A proline set within a helix, flanked by tyrosines, marks this site on the preprotein translocase subunit SecB from Lactobacillus. The starting design is a 69-residue minibinder whose three helices meet that target helix and the surface around it.

Target sequence: MAALEFKNYIVNDVSYIKNKYFDNSEKRINLRPVFNADFKIDKNNIQVKLNVLVGSLEDKKVPFKVECEIIGEFIYDEDQNDTEISKETIIKNNTVAILYPYVRQLIASITQQSNEYPTYILPTINVARVLEKQNKK

Starting binder sequence: SKEEKLEKFVLNFLRSLIKKGLPKENILEAFKMIDIEVFAEEFGVSKKKAKKVFKKIEKKLLKMLKENQ

Predicted structure:
């Protein structure tokens, strides 16, 4: 048995807005995702809000703004952790690893439906490490 | 051994996802997102040994996913 149990997730927000200031003469579009996560731990109950933002409505170099925010519910069982790894490390890494593929699927689906620009697929990256670097200022 | 403890920890996490019934693609992505360097450090395993352990885990994961089709 694993120390972390995934219960479910819900979609809090998925939005797609075309950037009307986009310069259609742009031949190369560079989209970098911005990640944010909020971890709420109440004893053994863990709620993780994962937010991913792609694009902008203010940058003429990007064609759209896409945002996806989901909330995952987890249970942590200290008795199932027979390692020296902290609860915090398990939560910050393993919850995001479970949730990120769902966000990737949602963003890919909504950008595909735009039928104007190529489908945007989130990269397979260590999101926990990206989030850590962002929080270090 | 420390390598065996690292392997067991990661496999238990992956098995829990299989038991929960997550899509195979999601389980594979979750494995790829595990920070090998962070967990290697936490278990006191060298980066070289951790890479070997993760290759072993990947082979076992692919086998487990095939058996649950």

All structures and outcomes here are model predictions, untested by experiment. Each trial makes a substitution in the parent sequence, meaning the best binder so far.

## Trial 1: E29L

E29L, in binder helix 2, scores far below the parent sequence. E29 lies against target P101 and R104 and forms a salt bridge with the arginine. Leucine keeps these neighbours and reaches target T124, but cannot pair with the charge, and binder N26 loses its hydrogen bond to target Q105. In this background, the polar losses seem to outweigh the added packing.

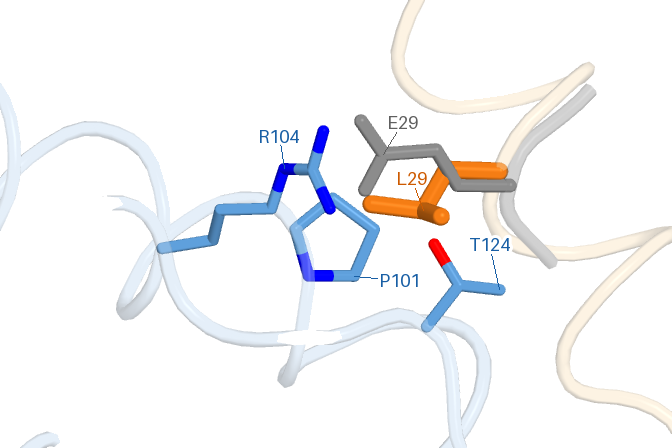
E29L, with the old side chain in gray, the new one in orange, and target P101, R104 and T124 in blue. These views use one predicted model apiece and draw its polar contacts as dashes; a bond that most other predictions lack is treated as absent in the text.

## Trial 2: K19R

K19R, in helix 1, leaves predicted binding essentially unchanged. The lysine has no lasting contact with the target, whereas arginine forms a salt bridge with target E5. Meanwhile, binder F39 loses contact with target T89. The new charge pair brings no net advantage, and K19 stays.

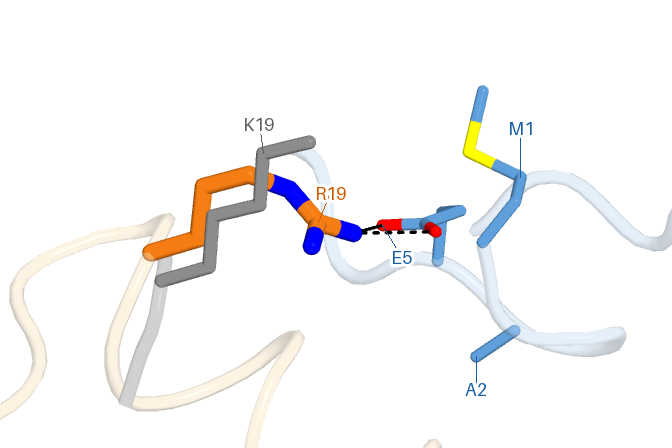
K19R, shown with target M1, A2 and E5.

## Trial 3: E29P

E29P is predicted to weaken binding greatly. Where glutamate rests against target P101 and pairs with R104, the proline variant cannot be placed reliably on the target. Proline removes both the charge and a backbone hydrogen-bond donor, so it may disturb helix 2 itself.

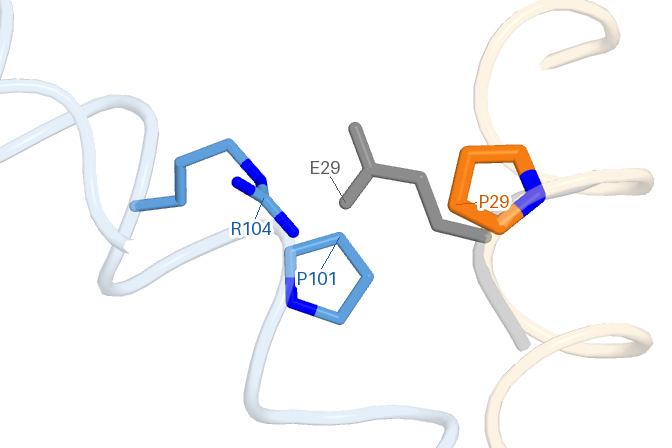
E29P overlaid on the earlier design's pose, with target P101 and R104.

## Trial 4: N26D

By the score, N26D in helix 2 is far inferior to the parent sequence. N26 sits against target P101 and hydrogen-bonds to Q105; with aspartate, the binder's position becomes uncertain. Aspartate is similar in size but charged and unable to donate a side-chain hydrogen bond, which suggests that the neutral amide matters here.

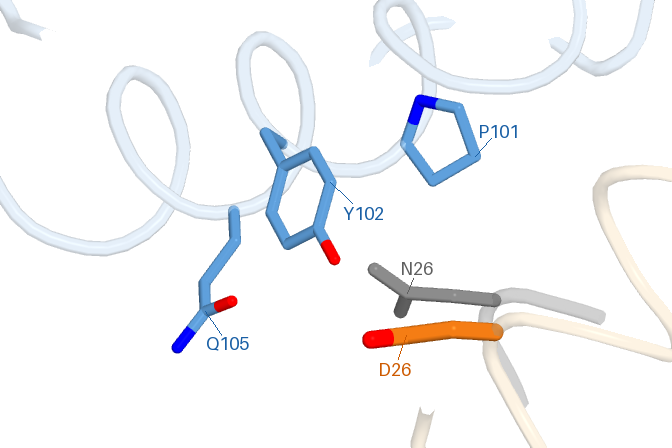
N26D beside target P101, Y102 and Q105.

## Trial 5: M33V

M33V, at the end of helix 2, is predicted to strengthen binding. Methionine contacts target A97, Y100 and V127. Valine keeps A97 and Y100 but no longer reaches V127, and binder F39 parts from target T89. These losses do not explain the gain, though a compact, less flexible side chain may settle here more easily. M33V is carried into the parent sequence.

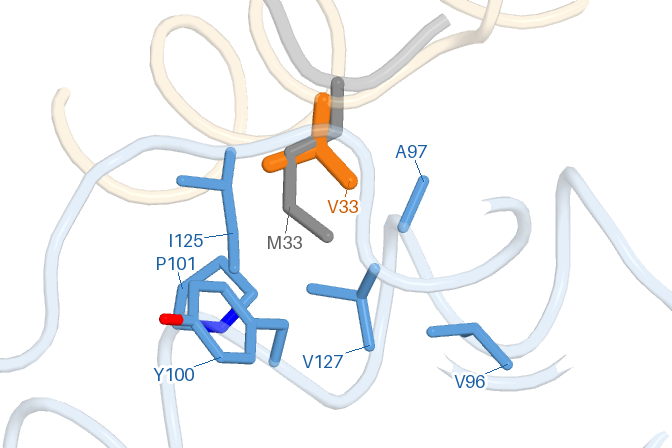
M33V among target V96, A97, Y100, P101, I125 and V127.

## Trial 6: F13M

With F13M in helix 1, the design scores far below the new parent sequence. The phenylalanine ring spans target N94 and I98, while methionine retains only N94. Binder K20, A30 and K32 also lose their contacts with target F6, A97 and T124, respectively. The broad ring probably helps seat both helix 1 and helix 2.

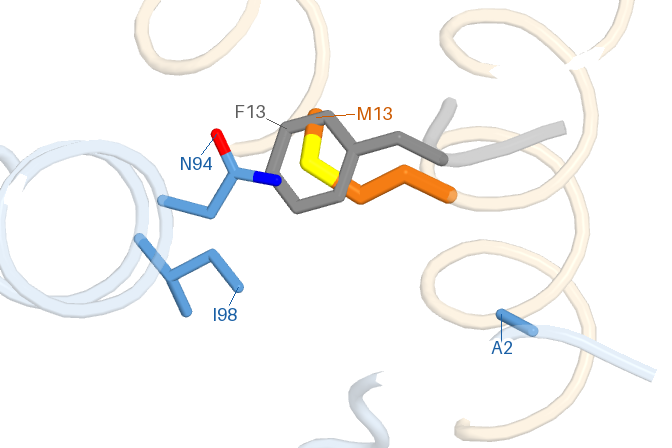
F13M, shown with target A2, N94 and I98.

## Trial 7: I34M

I34M, in the loop after helix 2, scores about level with the parent sequence. Isoleucine only grazes target A97, and methionine is similarly marginal at N94 and N126. Binder V33 gains contact with target I125 as binder K32 loses target T124, apparently an even exchange. I34 is retained.

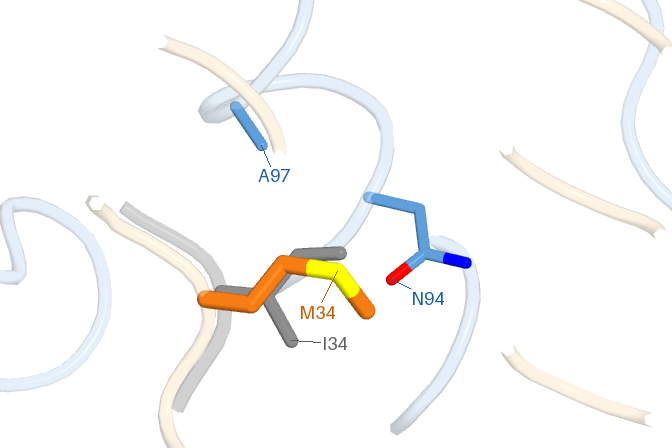
I34M near target N94 and A97.

## Trial 8: E25D

E25D, in helix 2, makes no appreciable difference to the score. Glutamate just brushes target Q105, and the shorter aspartate has no persistent target contact. Keeping the charge at such a peripheral position plausibly changes little, and the parent sequence stands.

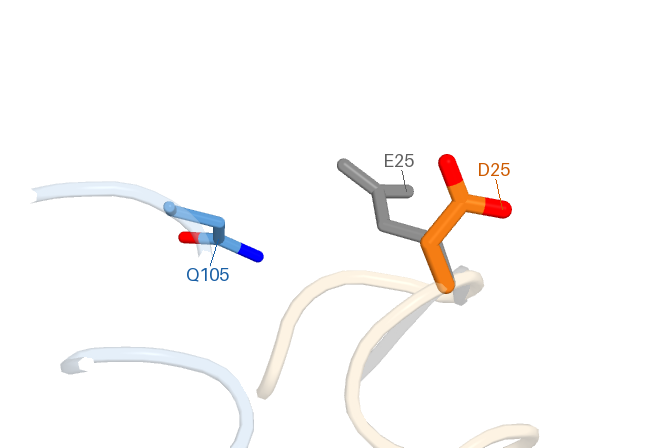
E25D, shown with target Q105.

## Trial 9: A30L

A30L, in helix 2, is predicted to weaken binding sharply. Alanine lies against target A97, and leucine extends to I98 as well. Binder V33 shifts from target A97 to T124 and I125, gaining a backbone hydrogen bond to N126. Binder K32 loses target T124, and binder D35 loses its hydrogen bond to N126. The added bulk appears to push neighbouring residues out of place.

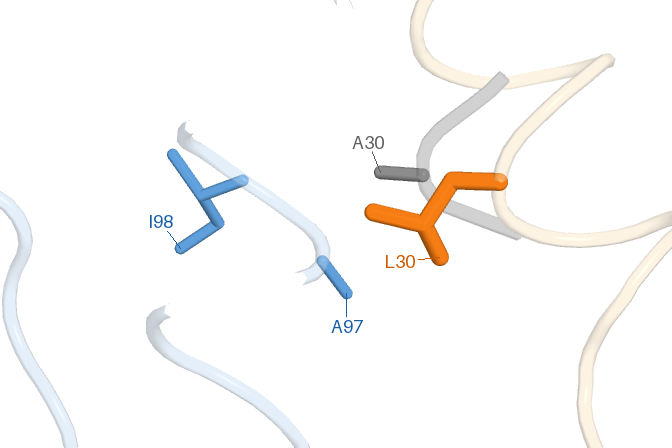
A30L beside target A97 and I98.

## Trial 10: N26D

N26D, now on the parent sequence containing V33, again scores far lower. The asparagine's contact with target P101 and hydrogen bond to Q105 give way to a complex with no dependable arrangement. The preference for the amide seems to hold with either residue at binder position 33.

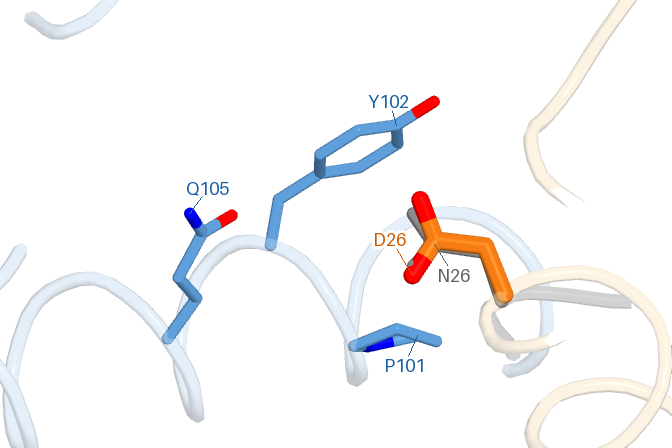
N26D, shown with target P101, Y102 and Q105.

## Trial 11: D35T

D35T, in the loop between helices 2 and 3, is neutral by the score. Aspartate touches and hydrogen-bonds to target N126 and forms a salt bridge with R129. Threonine preserves the N126 interactions and trades the salt bridge for a hydrogen bond to target N93, while binder N12 picks up target M1. The new contacts may offset the lost charge pair. D35 stays.

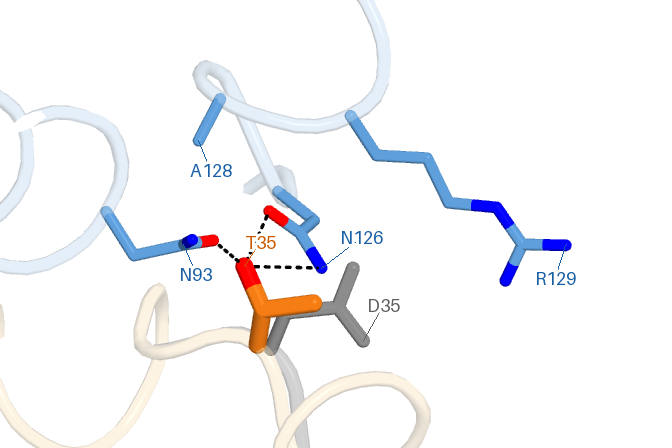
D35T among target N93, N126, A128 and R129.

## Trial 12: A30D

A30D falls far below the parent sequence in score. Alanine's methyl group meets target A97, but the aspartate variant has no trustworthy placement from which to read contacts. Burying a larger, charged group against this nonpolar patch is probably costly. Together with A30L, this points to a need for a small side chain.

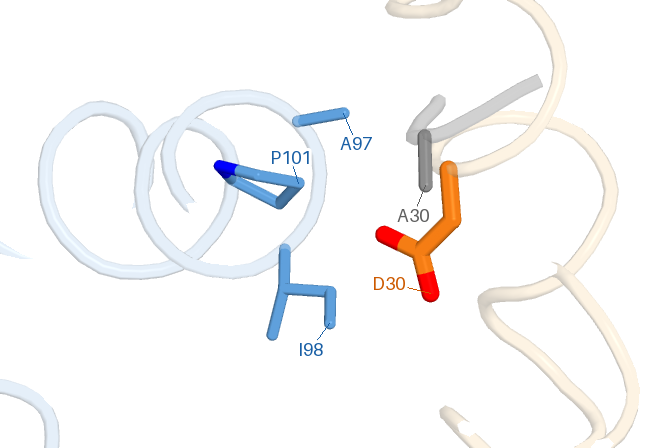
A30D overlaid on the earlier design's pose, with target A97, I98 and P101.

## Trial 13: E37P

E37P, early in helix 3, is inferior by the score. Glutamate forms a salt bridge with target R129, which proline only skims. Losing that pairing is a likely cause, although proline's constraint on the backbone could also contribute.

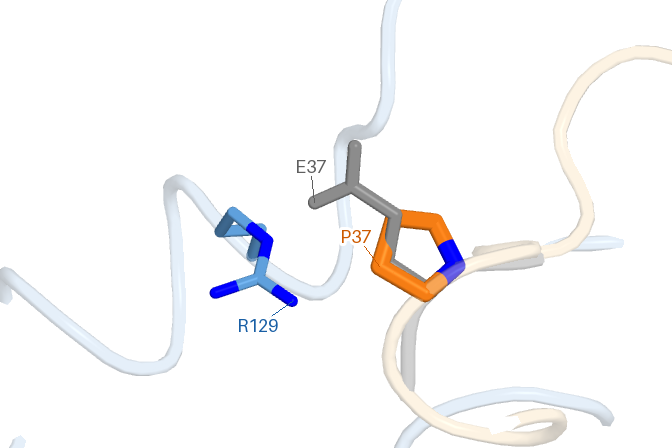
E37P near target R129.

## Trial 14: E29L

E29L, this time alongside V33, is predicted to strengthen binding. Here E29 contacts target P101, pairs with R104 and hydrogen-bonds to T124. Leucine gives up the polar bonds and nestles against Y100, P101, R104 and T124. Binder V33 gains target I125, while binder N26 loses its hydrogen bond to target Q105.

Only M33V separates this variant from that of trial 1, where leucine does not engage target Y100. The smaller residue one helical turn away may let leucine reach the aromatic ring, forming a hydrophobic patch that repays the lost salt bridge. The parent sequence becomes E29L/M33V.

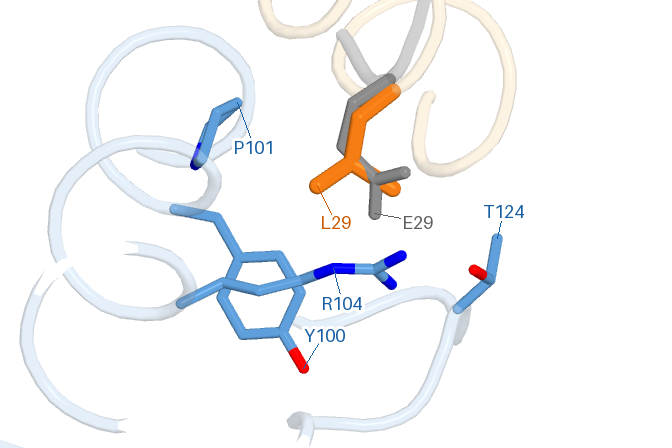
E29L among target Y100, P101, R104 and T124.

## Trial 15: I34M

On this updated parent sequence, I34M again leaves the score about where it is. Isoleucine makes glancing contact with target A97, and methionine does little more at N94, A97 and N126. Neither seems to engage the surface enough to matter, and I34 remains.

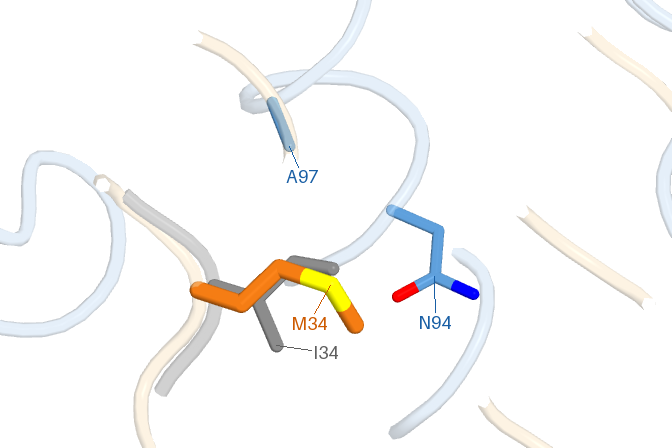
I34M, shown with target N94 and A97.

## Trial 16: F13L

F13L scores below the parent sequence. Like methionine, leucine keeps target N94 but loses I98, and binder A30 again comes away from target A97. A new contact between binder N12 and target A2 does not compensate. Both replacements are hydrophobic, so the ring's shape and reach are probably what count.

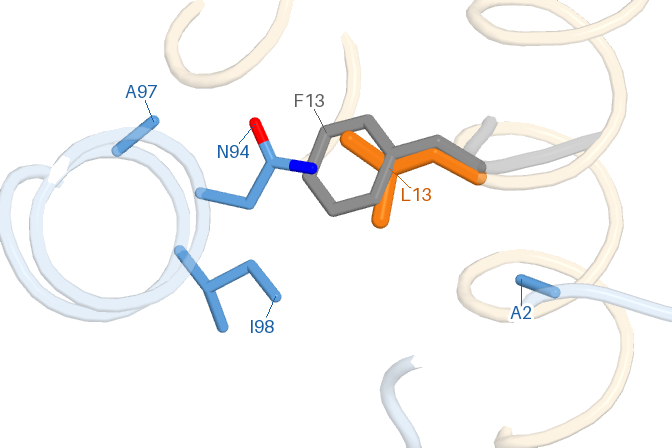
F13L among target A2, N94, A97 and I98.

## Trial 17: F39L

F39L, in helix 3, is predicted to weaken binding by a wide margin. Phenylalanine rests on target I85 and N93, whereas leucine makes only faint contact with I85, T89 and N93. Binder E42 gains a hydrogen bond to target T89, but that appears a poor substitute for the surface the ring covers.

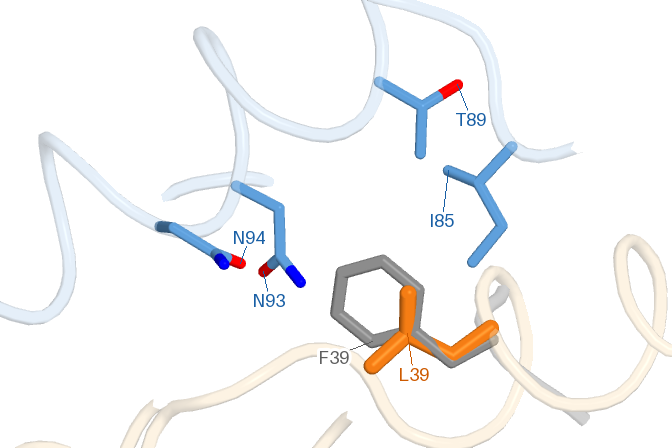
F39L beside target I85, T89, N93 and N94.

## Trial 18: F43I

F43I, further along helix 3, is superior by the score. Phenylalanine contacts target T83 and I85, and isoleucine keeps only I85. Binder K5 now lies against target T83 and forms a salt bridge with E84, while binder E42 hydrogen-bonds to the backbone of target S86. The smaller side chain may let this target loop approach its polar partners. F43I is kept.

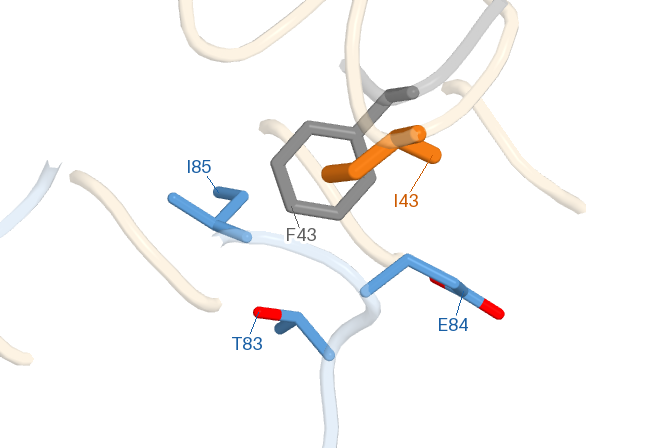
F43I, shown with target T83, E84 and I85.

## The resulting design

The best design overall is E29L/M33V/F43I. It scores far above the start, and its interface is predicted with confidence. In this model, the hydrogen bond between binder N26 and target Q105 is present again.

Final binder sequence: SKEEKLEKFVLNFLRSLIKKGLPKENILLAFKVIDIEVFAEEIGVSKKKAKKVFKKIEKKLLKMLKENQ

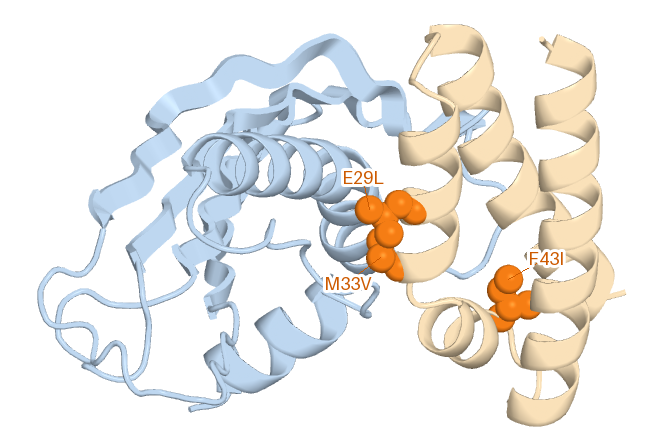
The whole final complex, with the target in pale blue, the binder in pale orange, and side chains that differ from the start as orange spheres.

## What this target wants

The predictions favor a largely hydrophobic binder face with side chains sized to each spot. Phenylalanine is preferred at binder position 13, over target N94 and I98, and at position 39, over target I85 and N93. Small, nonpolar alanine suits position 30, opposite target A97. Compact branched residues do better at position 33, beside target A97 and Y100, and at position 43, on target I85. Leucine at position 29 extends the patch around target Y100, but is favored with V33 and strongly disfavored with M33.

Among the binder's polar positions, the models favor a neutral amide at 26, near target P101 and Q105, and glutamate over proline at 37, near target R129. Position 35 accepts either aspartate or threonine as a partner for target N126, and the conservative changes at 19, 25 and 34 make little difference. Binder K8, F9, L17, K20 and L22 also contact the target, but their preferences are untested.

The predictions argue against proline at helical positions 29 and 37, aspartate at 26, bulk or negative charge at 30, and replacing the rings at 13 and 39 with smaller aliphatic side chains.